Side-chain changes in a minibinder against a Microbacterium YCII-related domain-containing protein

Target sequence: MTGEVEENAGMMQFDDLVFVRLIRVADRPTLDAAEGTRVQDAHLAYIHELWRRGVLIAAGPVDDGGEVVGISVMTCPMEEARVLVAADPGVQAGRFTPELTAWQVPAGMLVGGPGVPPRSVAEVLGNS

Starting binder sequence: GFNYKRKDKKKLSKREERDLLRSHWQAAGRAEDGSEELAEAVADYARELGFDDEAIEQARREVRANPTVENAKALLLEIAWAAREQNGNDDPPE

A model of the two together, with the target as the first chain:
């Protein structure tokens, strides 16, 4: 920083995020409990892995009875996010379809917390 | 497979469904293999979801036929899935 230009000091910065909605597929085949649990376990493990890699900072189910069944927030570029969400086991099994929206927030306003997402349905329900 | 019939389709949020399932899942996990507590955990879950008496007794019989924690937990998931499917929500329990 020379004495000629101070434009970078104090400039508002934004984080580029990807808002992911998982949309229930309307005419999807019915799965039995074992198959449905296997797909859900794979989906949860995948979400956990994305979080572990640092490219996902939030994920959870939607509780409103609508077609959106889950929301995630990703921190990677949009092109990478498209590849990653297409590989989601739930998407691959035809359970839901992802919709991605690019959005910006002031830098640091939305960061991942200390919470660790579950790896399986059993982990959600707990050890006893 | 096991076909559960409900006389009262209790409307629960996803959080309420998870908390209810979690409670009975943990109760089964605390019980011993071969114990009546396994059958009661599964039967009580079906009752709280509004399944009829025939379905509740069928759930109890299926646990007693294979009285392990593993089987009780699998049956809890079957009941949860059946309830969600009948409500038009075929997402697996979380």
């Amino acid at each position: 920083m020379t004495g000629e230009v101070e434009e970078n000091a104090g400039m508002m910065q934004f984080d580029d995020l990807v808002f992911v909605r998982l949309i229930r597929v309307a005419d999807r085949p019915t799965l039995d409990a074992a198959e449905g649990t296997r797909v859900q376990d794979a989906h949860l493990a995948y979400i956990h892995e994305l979080w572990r890699r640092g490219v996902l900072i939030a994920a959870g189910p939607v509780d409103d009875g609508g077609e959106v069944v889950g929301i995630s927030v990703m921190t990677c570029p949009m092109e990478e996010a498209r590849v990653l969400v297409a590989a989601d086991p739930g998407v691959q099994a035809g359970r839901f379809t992802p919709e991605l929206t690019a959005w910006q927030v002031p830098a640091g306003m939305l960061v991942g917390g200390p919470g660790v997402p579950p790896r399986s349905v059993a982990e959600v329900l707990g050890n006893s | 497979g096991f076909n559960y019939k409900r006389k009262d389709k209790k409307k629960l949020s996803k959080r309420e469904e998870r908390d209810l399932l979690r409670s009975h899942w943990q109760a089964a996990g605390r019980a011993e293999d071969g114990s009546e507590e396994l059958a009661e955990a599964v039967a009580d879950y079906a009752r709280e979801l509004g399944f009829d008496d025939e379905a509740i007794e069928q759930a109890r019989r299926e646990v007693r036929a294979n009285p392990t924690v593993e089987n009780a937990k699998a049956l809890l998931l079957e009941i949860a899935w059946a309830a969600r499917e009948q409500n038009g929500n075929d997402d697996p329990p979380e």

All structures and effects described here came from computational prediction, not measurement, and real binding may differ.

The first mutant combined K14A, in the binder's first helix, with G88A and E94D in its C-terminal loop. K14 had packed against target V62 and D63 and hydrogen-bonded to the V62 backbone. G88 had only grazed target R24, and E94 had grazed target Q40, V124 and L125. The combination was predicted to be harmful, so the starting design remained the reference. A14 held only D63, and neither new loop residue made steady contact. Binder D90, D91 and P92 each lost an interaction too, suggesting that the loop had loosened.

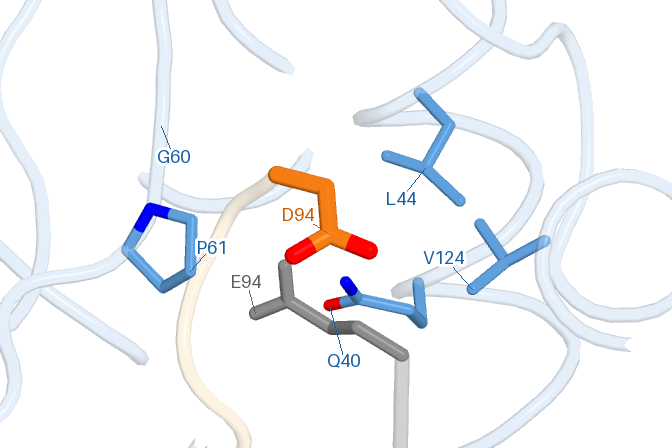
E94D near target Q40, P61 and V124, with the old binder laid onto the new pose (old side chain gray, new one orange, target residues blue). These views use one predicted model apiece and draw its polar contacts as dashes; the text counts only contacts that most of the models share.

W81Q was tried alone in the fourth helix, where the tryptophan had packed against target L31, A33 and G36 and hydrogen-bonded to the L31 backbone. This change was predicted to be damaging and was dropped. Glutamine kept only the contact with A33. Small residues such as alanine and glycine leave a shallow surface that a broad ring can cover, and a slender polar side chain probably covered too little of it.

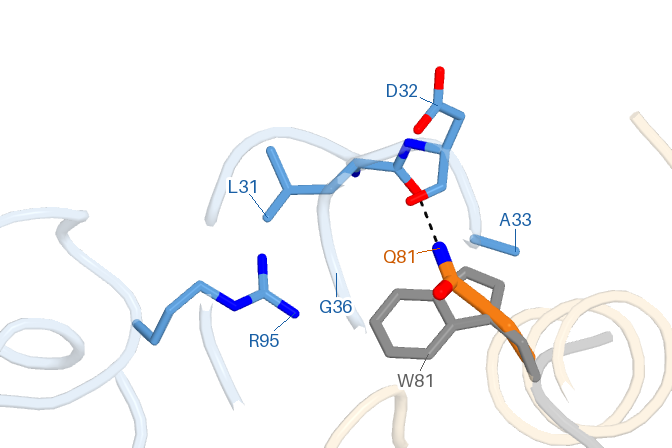
W81Q with target L31, A33 and G36.

L77G and E78D shortened two neighbors in the same helix. L77 had lightly touched target A33, T37, V121 and L125, while E78 had rested on A33. The pair was predicted to be severely damaging, and no reliable binding pose emerged. Glycine and aspartate both favor helices less than the residues they replaced, so a weakened helix may have compounded the loss of nonpolar surface.

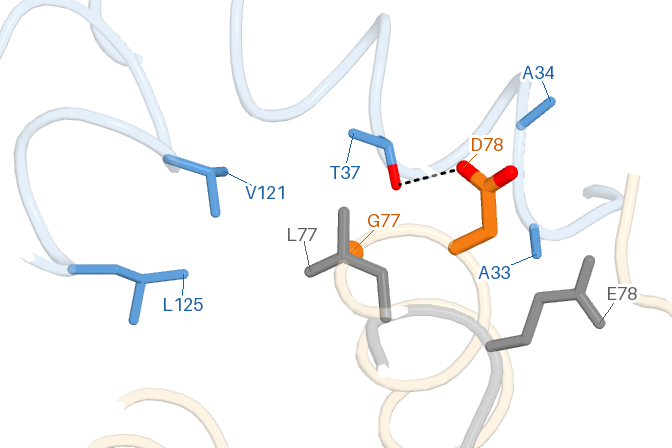
L77G and E78D with target A33, T37, V121 and L125.

The next mutant carried L21V and Q26L in the first helix, along with L77Q. L21 had packed against target L125, which L77 also brushed, and Q26 had hydrogen-bonded with target L125 and S128. These changes were predicted to be very harmful, leaving the binder without a dependable placement. Shrinking one leucine and making the other polar may have spoiled the nonpolar surroundings of L125, although leucine at 26 also gave up side-chain hydrogen bonding.

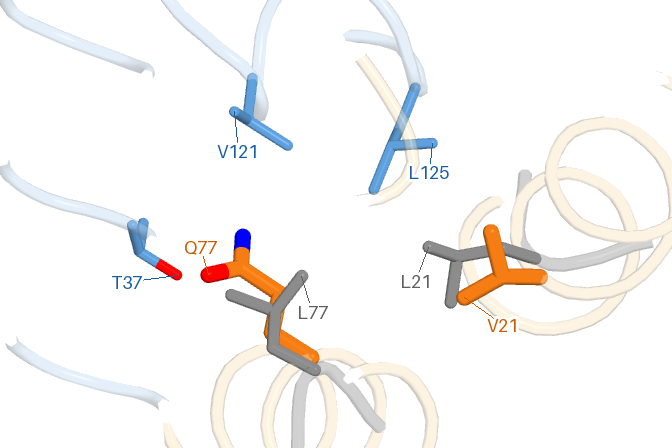
L21V and L77Q with target T37, V121 and L125.

L21N, Q26R and G88Q again replaced the two first-helix residues that met target L125, plus the loop glycine near target R24. Together they were predicted to be highly damaging. The complex could not be modelled with confidence, so there were no new contacts to interpret. Asparagine would be a poor partner for a leucine, but its effect could not be separated from the other two.

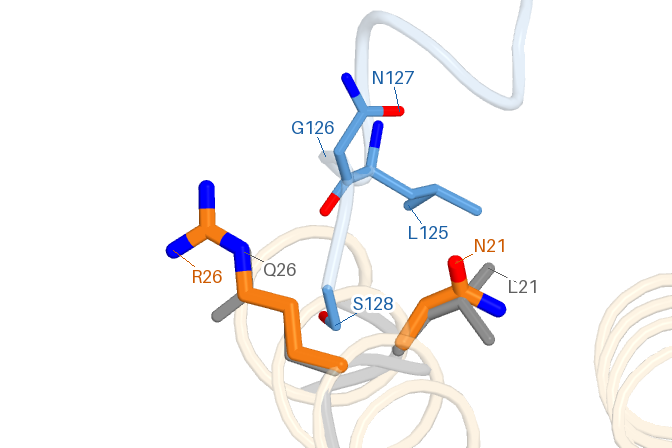
L21N and Q26R with target L125 to S128, the mutant laid onto the reference pose.

L21F and L77M exchanged both binder leucines beside target L125 for other hydrophobic residues. This mutant was predicted to be very harmful, again with no trustworthy pose. Hydrophobicity alone seemed insufficient. At least one of these positions may need the shape of leucine, whether to meet the target or to keep the binder's own helices packed.

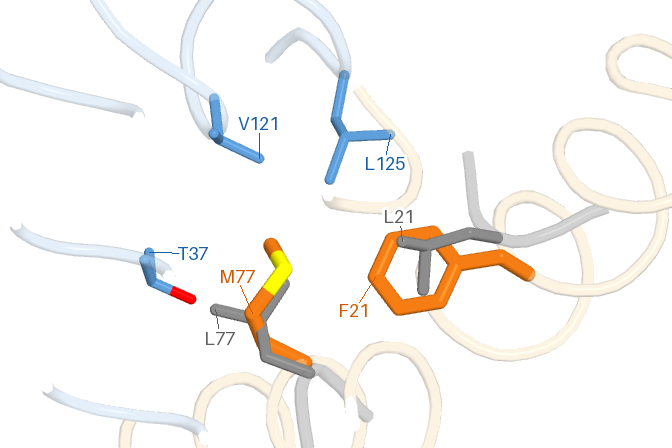
L21F and L77M with target T37, V121 and L125.

E94F altered only the binder's C-terminal residue, whose glutamate had made glancing contact with target Q40, V124 and L125. It was predicted to be advantageous and became the reference. F94 packed against Q40, V121 and V124, and its backbone hydrogen-bonded to Q40, while binder D90 lost a backbone bond to target R95. The ring probably anchored the end of the chain on a nonpolar patch that a charged side chain had used poorly.

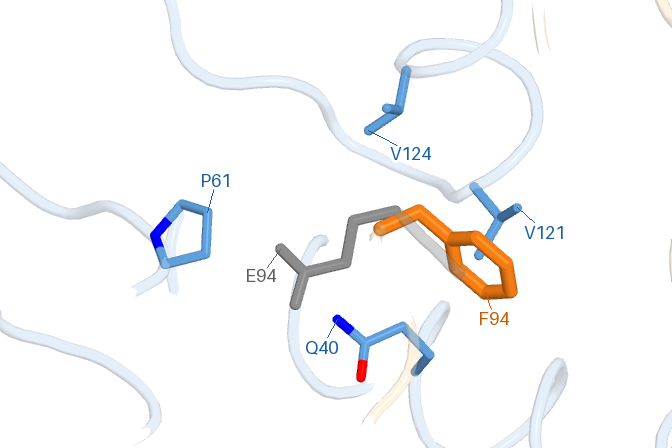
E94F with target Q40, P61, V121 and V124.

G29K in the first helix was paired with D90E in the loop. G29 had scarcely reached target S128, whereas D90 had formed salt bridges with target R28 and R95. The pair was predicted to be tolerated but brought no gain, and the reference stood. K29 hydrogen-bonded to the backbone of target G126 and packed on N127, while E90 only skimmed target R24 and R28. Several other contacts shifted, and the gains and losses may have cancelled.

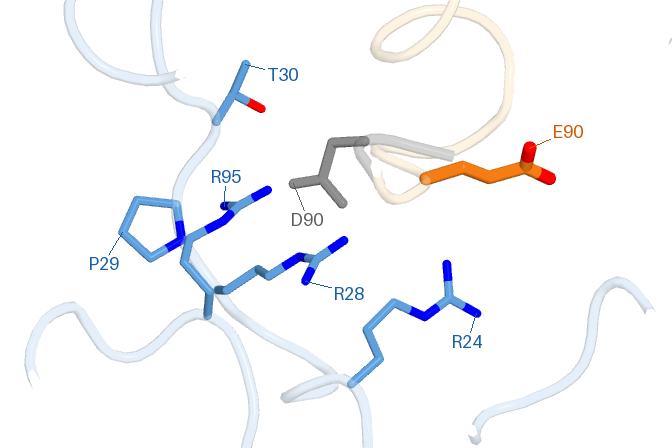
D90E with target R24, R28 and R95.

W25F in the first helix came with L77Y and E85R in the fourth. W25 had packed on target A122 and L125 and hydrogen-bonded to the G126 backbone, L77 had lain loosely near L125, and E85 had rested on target T30. The set was predicted to be strongly damaging. F25 touched L125 and N127 but lost A122 and the hydrogen bond, and binder Q26 lost its bond to L125. Y77 packed on target T37, V121 and L125, and R85 added a bond to the target L31 backbone. These additions apparently could not offset a disturbed fit around L125.

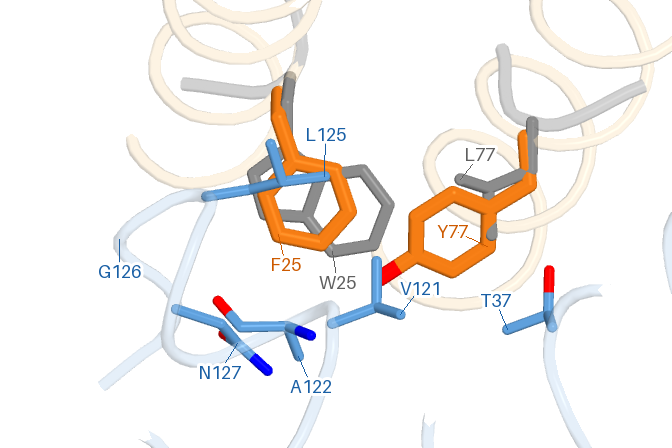
W25F and L77Y with target T37, V121, A122, L125 and G126.

K14L, R15V and R22Y removed three positive charges from the first helix. K14 and R15 had made backbone hydrogen bonds to target D63, K14 had also bonded to V62, and R22 had bonded to the backbone of target V124 while packing on L125. The predicted effect was very harmful. L14 and Y22 kept only packing, V15 made no steady contact, and binder R18 and F94 each lost a contact. Binder R84 and N89 now reached D63, but so did binder E17. Lost hydrogen bonds and repulsion between these two acids may have contributed.

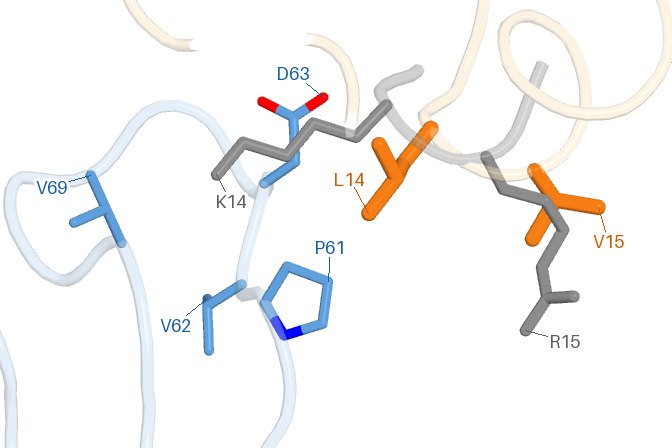
K14L and R15V with target P61, V62, D63 and V69.

D91K reversed the charge of a loop residue that had formed salt bridges with target R24 and R28 and packed on V69. On its own it was predicted to be harmful. K91 still touched V69 and found the backbone of target V62, but both salt bridges were gone. A positive charge was probably unwelcome so near the arginines.

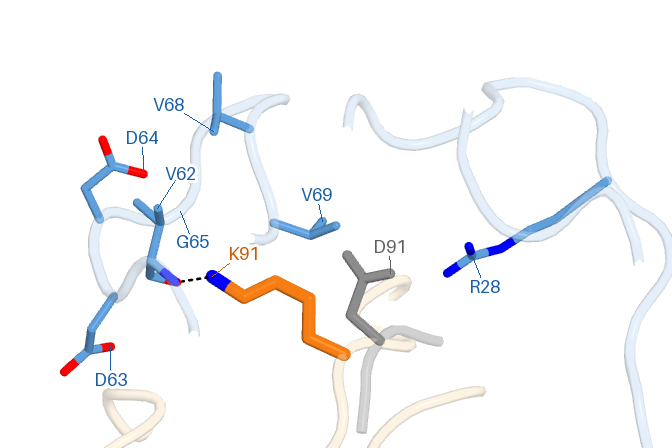
D91K with target R28, V62, D63 and V69.

E78M and D90S replaced two acids, one resting on target A33 and the other paired with target R28 and R95. The mutant was predicted to be harmless, though no better, and was not kept. M78 still packed on A33, and S90 hydrogen-bonded to both arginines. Neither position seemed to require a negative charge, provided that similar contacts survived.

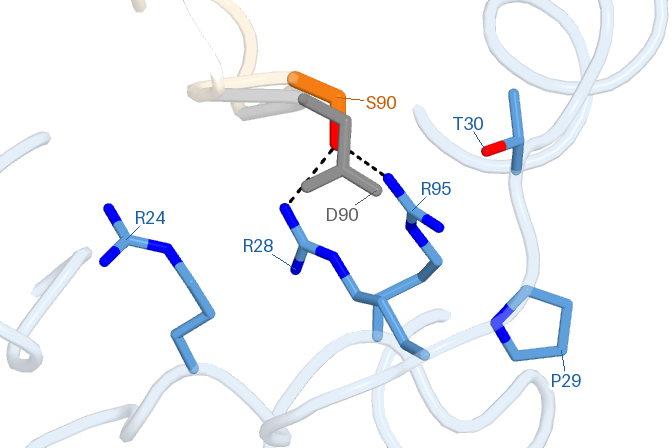
D90S with target R24, R28 and R95.

In the next mutant, R30N replaced a first-helix residue with no steady target contact, and E85K reversed the charge of the residue lying on target T30. Both together were predicted to be tolerated, leaving the reference unchanged. N30 just brushed target N127, and K85 packed on T30 as glutamate had. That contact likely depended on the side chain's carbon stem more than its charge.

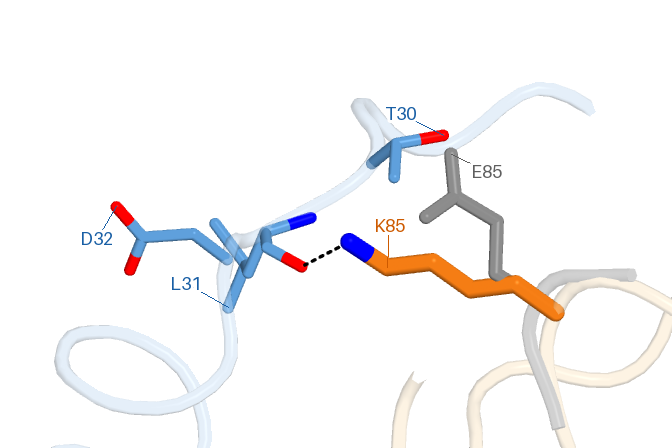
E85K with target T30, L31 and D32.

K14Y and D91N followed. K14 had been bonded to target V62 and D63, and D91 had held the salt bridges to target R24 and R28. This pair was predicted to be helpful and was carried forward as the reference. Y14 packed on target P61 and D63, and N91 hydrogen-bonded to R28. Binder R84 gained a salt bridge and N89 a hydrogen bond with D63, while binder R15, E85 and D90 each lost an interaction. Aromatic rings pack well on proline, and asparagine, unlike lysine, could engage R28 without repulsion, but neither change was tested alone.

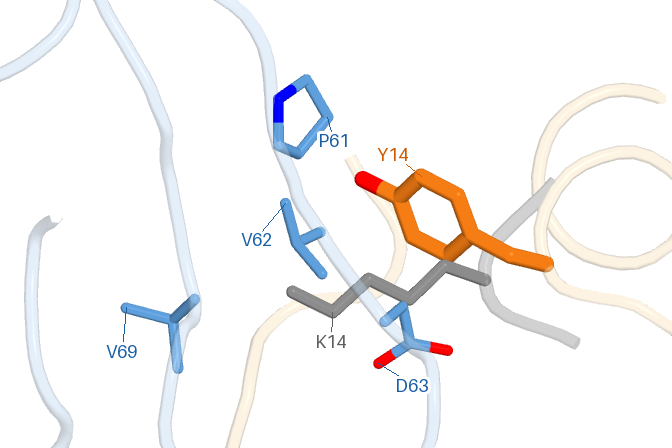
K14Y with target P61, V62, D63 and V69.

W81Y, E85L and F94I were then made together. In this reference, W81 had covered target A33 and G36 and hydrogen-bonded to T37, E85 had hardly touched target T30, and F94 had packed on target Q40 and V121. The trio was predicted to be advantageous and became the new reference. Y81 covered the same two residues and bonded to the T37 backbone, L85 packed on T30, and binder N91 gained a bond to target D63. I94 kept the backbone bond to Q40 and packed against target V121, V124 and L125. The branched side chain may have fitted that aliphatic patch better, though the credit belonged to the three jointly.

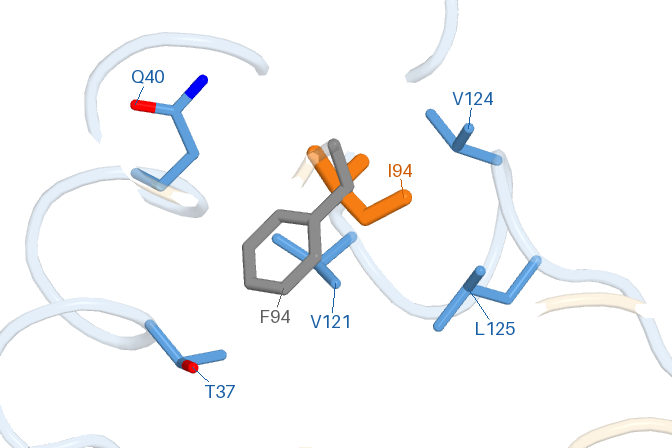
F94I with target Q40, V121, V124 and L125.

R22H replaced the arginine that had packed on target L125 and hydrogen-bonded to the V124 backbone. The change was predicted to be harmless, without benefit, so arginine stayed. H22 kept the packing but not the bond, which therefore looked dispensable. A close approach between binder E17 and target D63, both negative, also disappeared and may have offset the loss.

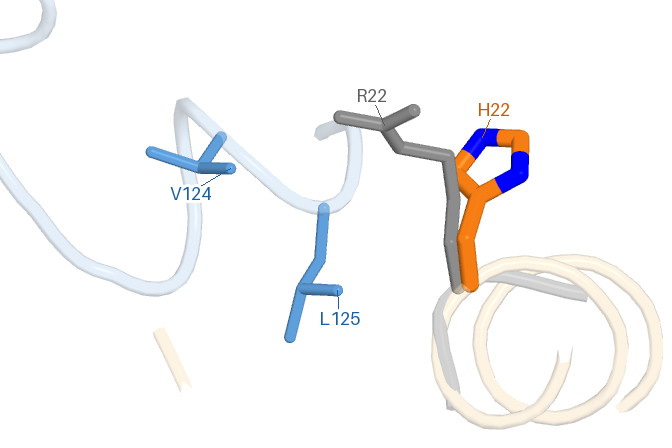
R22H with target V124 and L125.

L21R, Y81H and N91G touched three parts of the interface: the packing on target L125, the ring over target A33 and G36, and the hydrogen bonds to target R28 and D63. They were predicted to be severely harmful. R21 and G91 made only faint contact, and H81 moved toward target L31 and D32, keeping A33 but leaving G36 and T37. Binder I94 also lost target V121 and L125, suggesting that the whole nonpolar cluster had come apart.

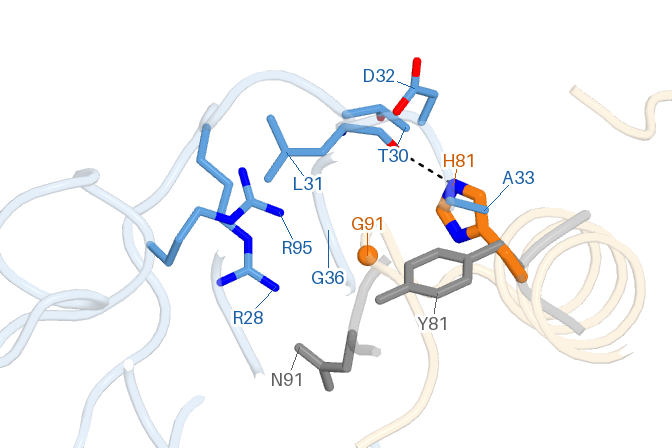
Y81H and N91G with target R28, L31, D32, A33 and G36.

Y14K, Y81W and I94E restored three starting residues. Y14 had packed on target P61 and D63, Y81 had met target A33, G36 and T37, and I94 had lain against target V121, V124 and L125. The reversal was predicted to be highly damaging. K14 lost P61, W81 made no bond to T37, and E94 left the nonpolar patch for target Q40 and P61. This agreed with the earlier gain from E94F, although all three may have contributed.

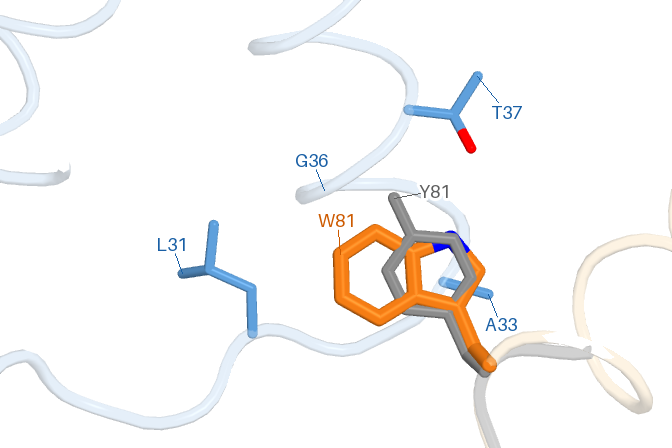
Y81W with target L31, A33, G36 and T37.

The best design was therefore the reference carrying K14Y, W81Y, E85L, D91N and E94I. It was predicted to be strongly advantageous over the start, with a confidently modelled interface.

Final binder sequence: GFNYKRKDKKKLSYREERDLLRSHWQAAGRAEDGSEELAEAVADYARELGFDDEAIEQARREVRANPTVENAKALLLEIAYAARLQNGNDNPPI

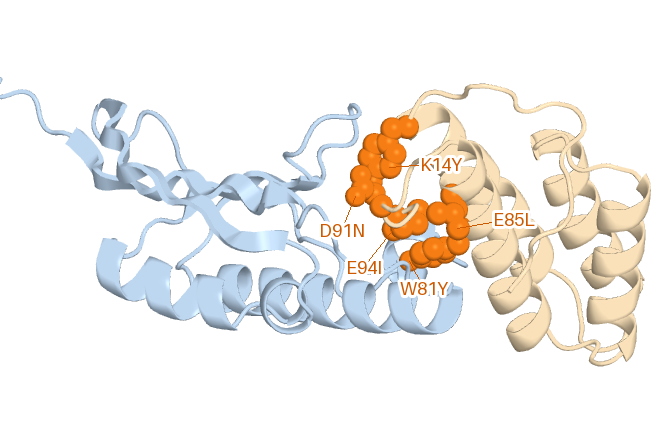
The final complex, with the target pale blue, the binder pale orange and side chains that differ from the start as orange spheres.

Overall, the predictions favored nonpolar packing on the target helix bearing V121, A122, V124 and L125. A hydrophobic residue at binder position 94 gave the clearest individual gain, and L21, W25 and L77 were best left in place, with Q26 bonding to the target backbone. Every mutant that altered one of those four fared much worse, though none altered one alone. Target A33 and G36 favored a large aromatic residue at binder position 81. The best design also set tyrosine 14 on target P61 and leucine 85 on target T30.

Around target R24, R28 and D63, the predictions favored acidic or neutral hydrogen-bonding residues at binder positions 90 and 91, with binder R84 and N89 meeting D63. Binder positions 22, 29, 30 and 78 accepted some substitution. The choices to avoid were a positive charge at 91, a slender polar residue at 81, an acid at 94, and any reshaping of the leucines beside target L125.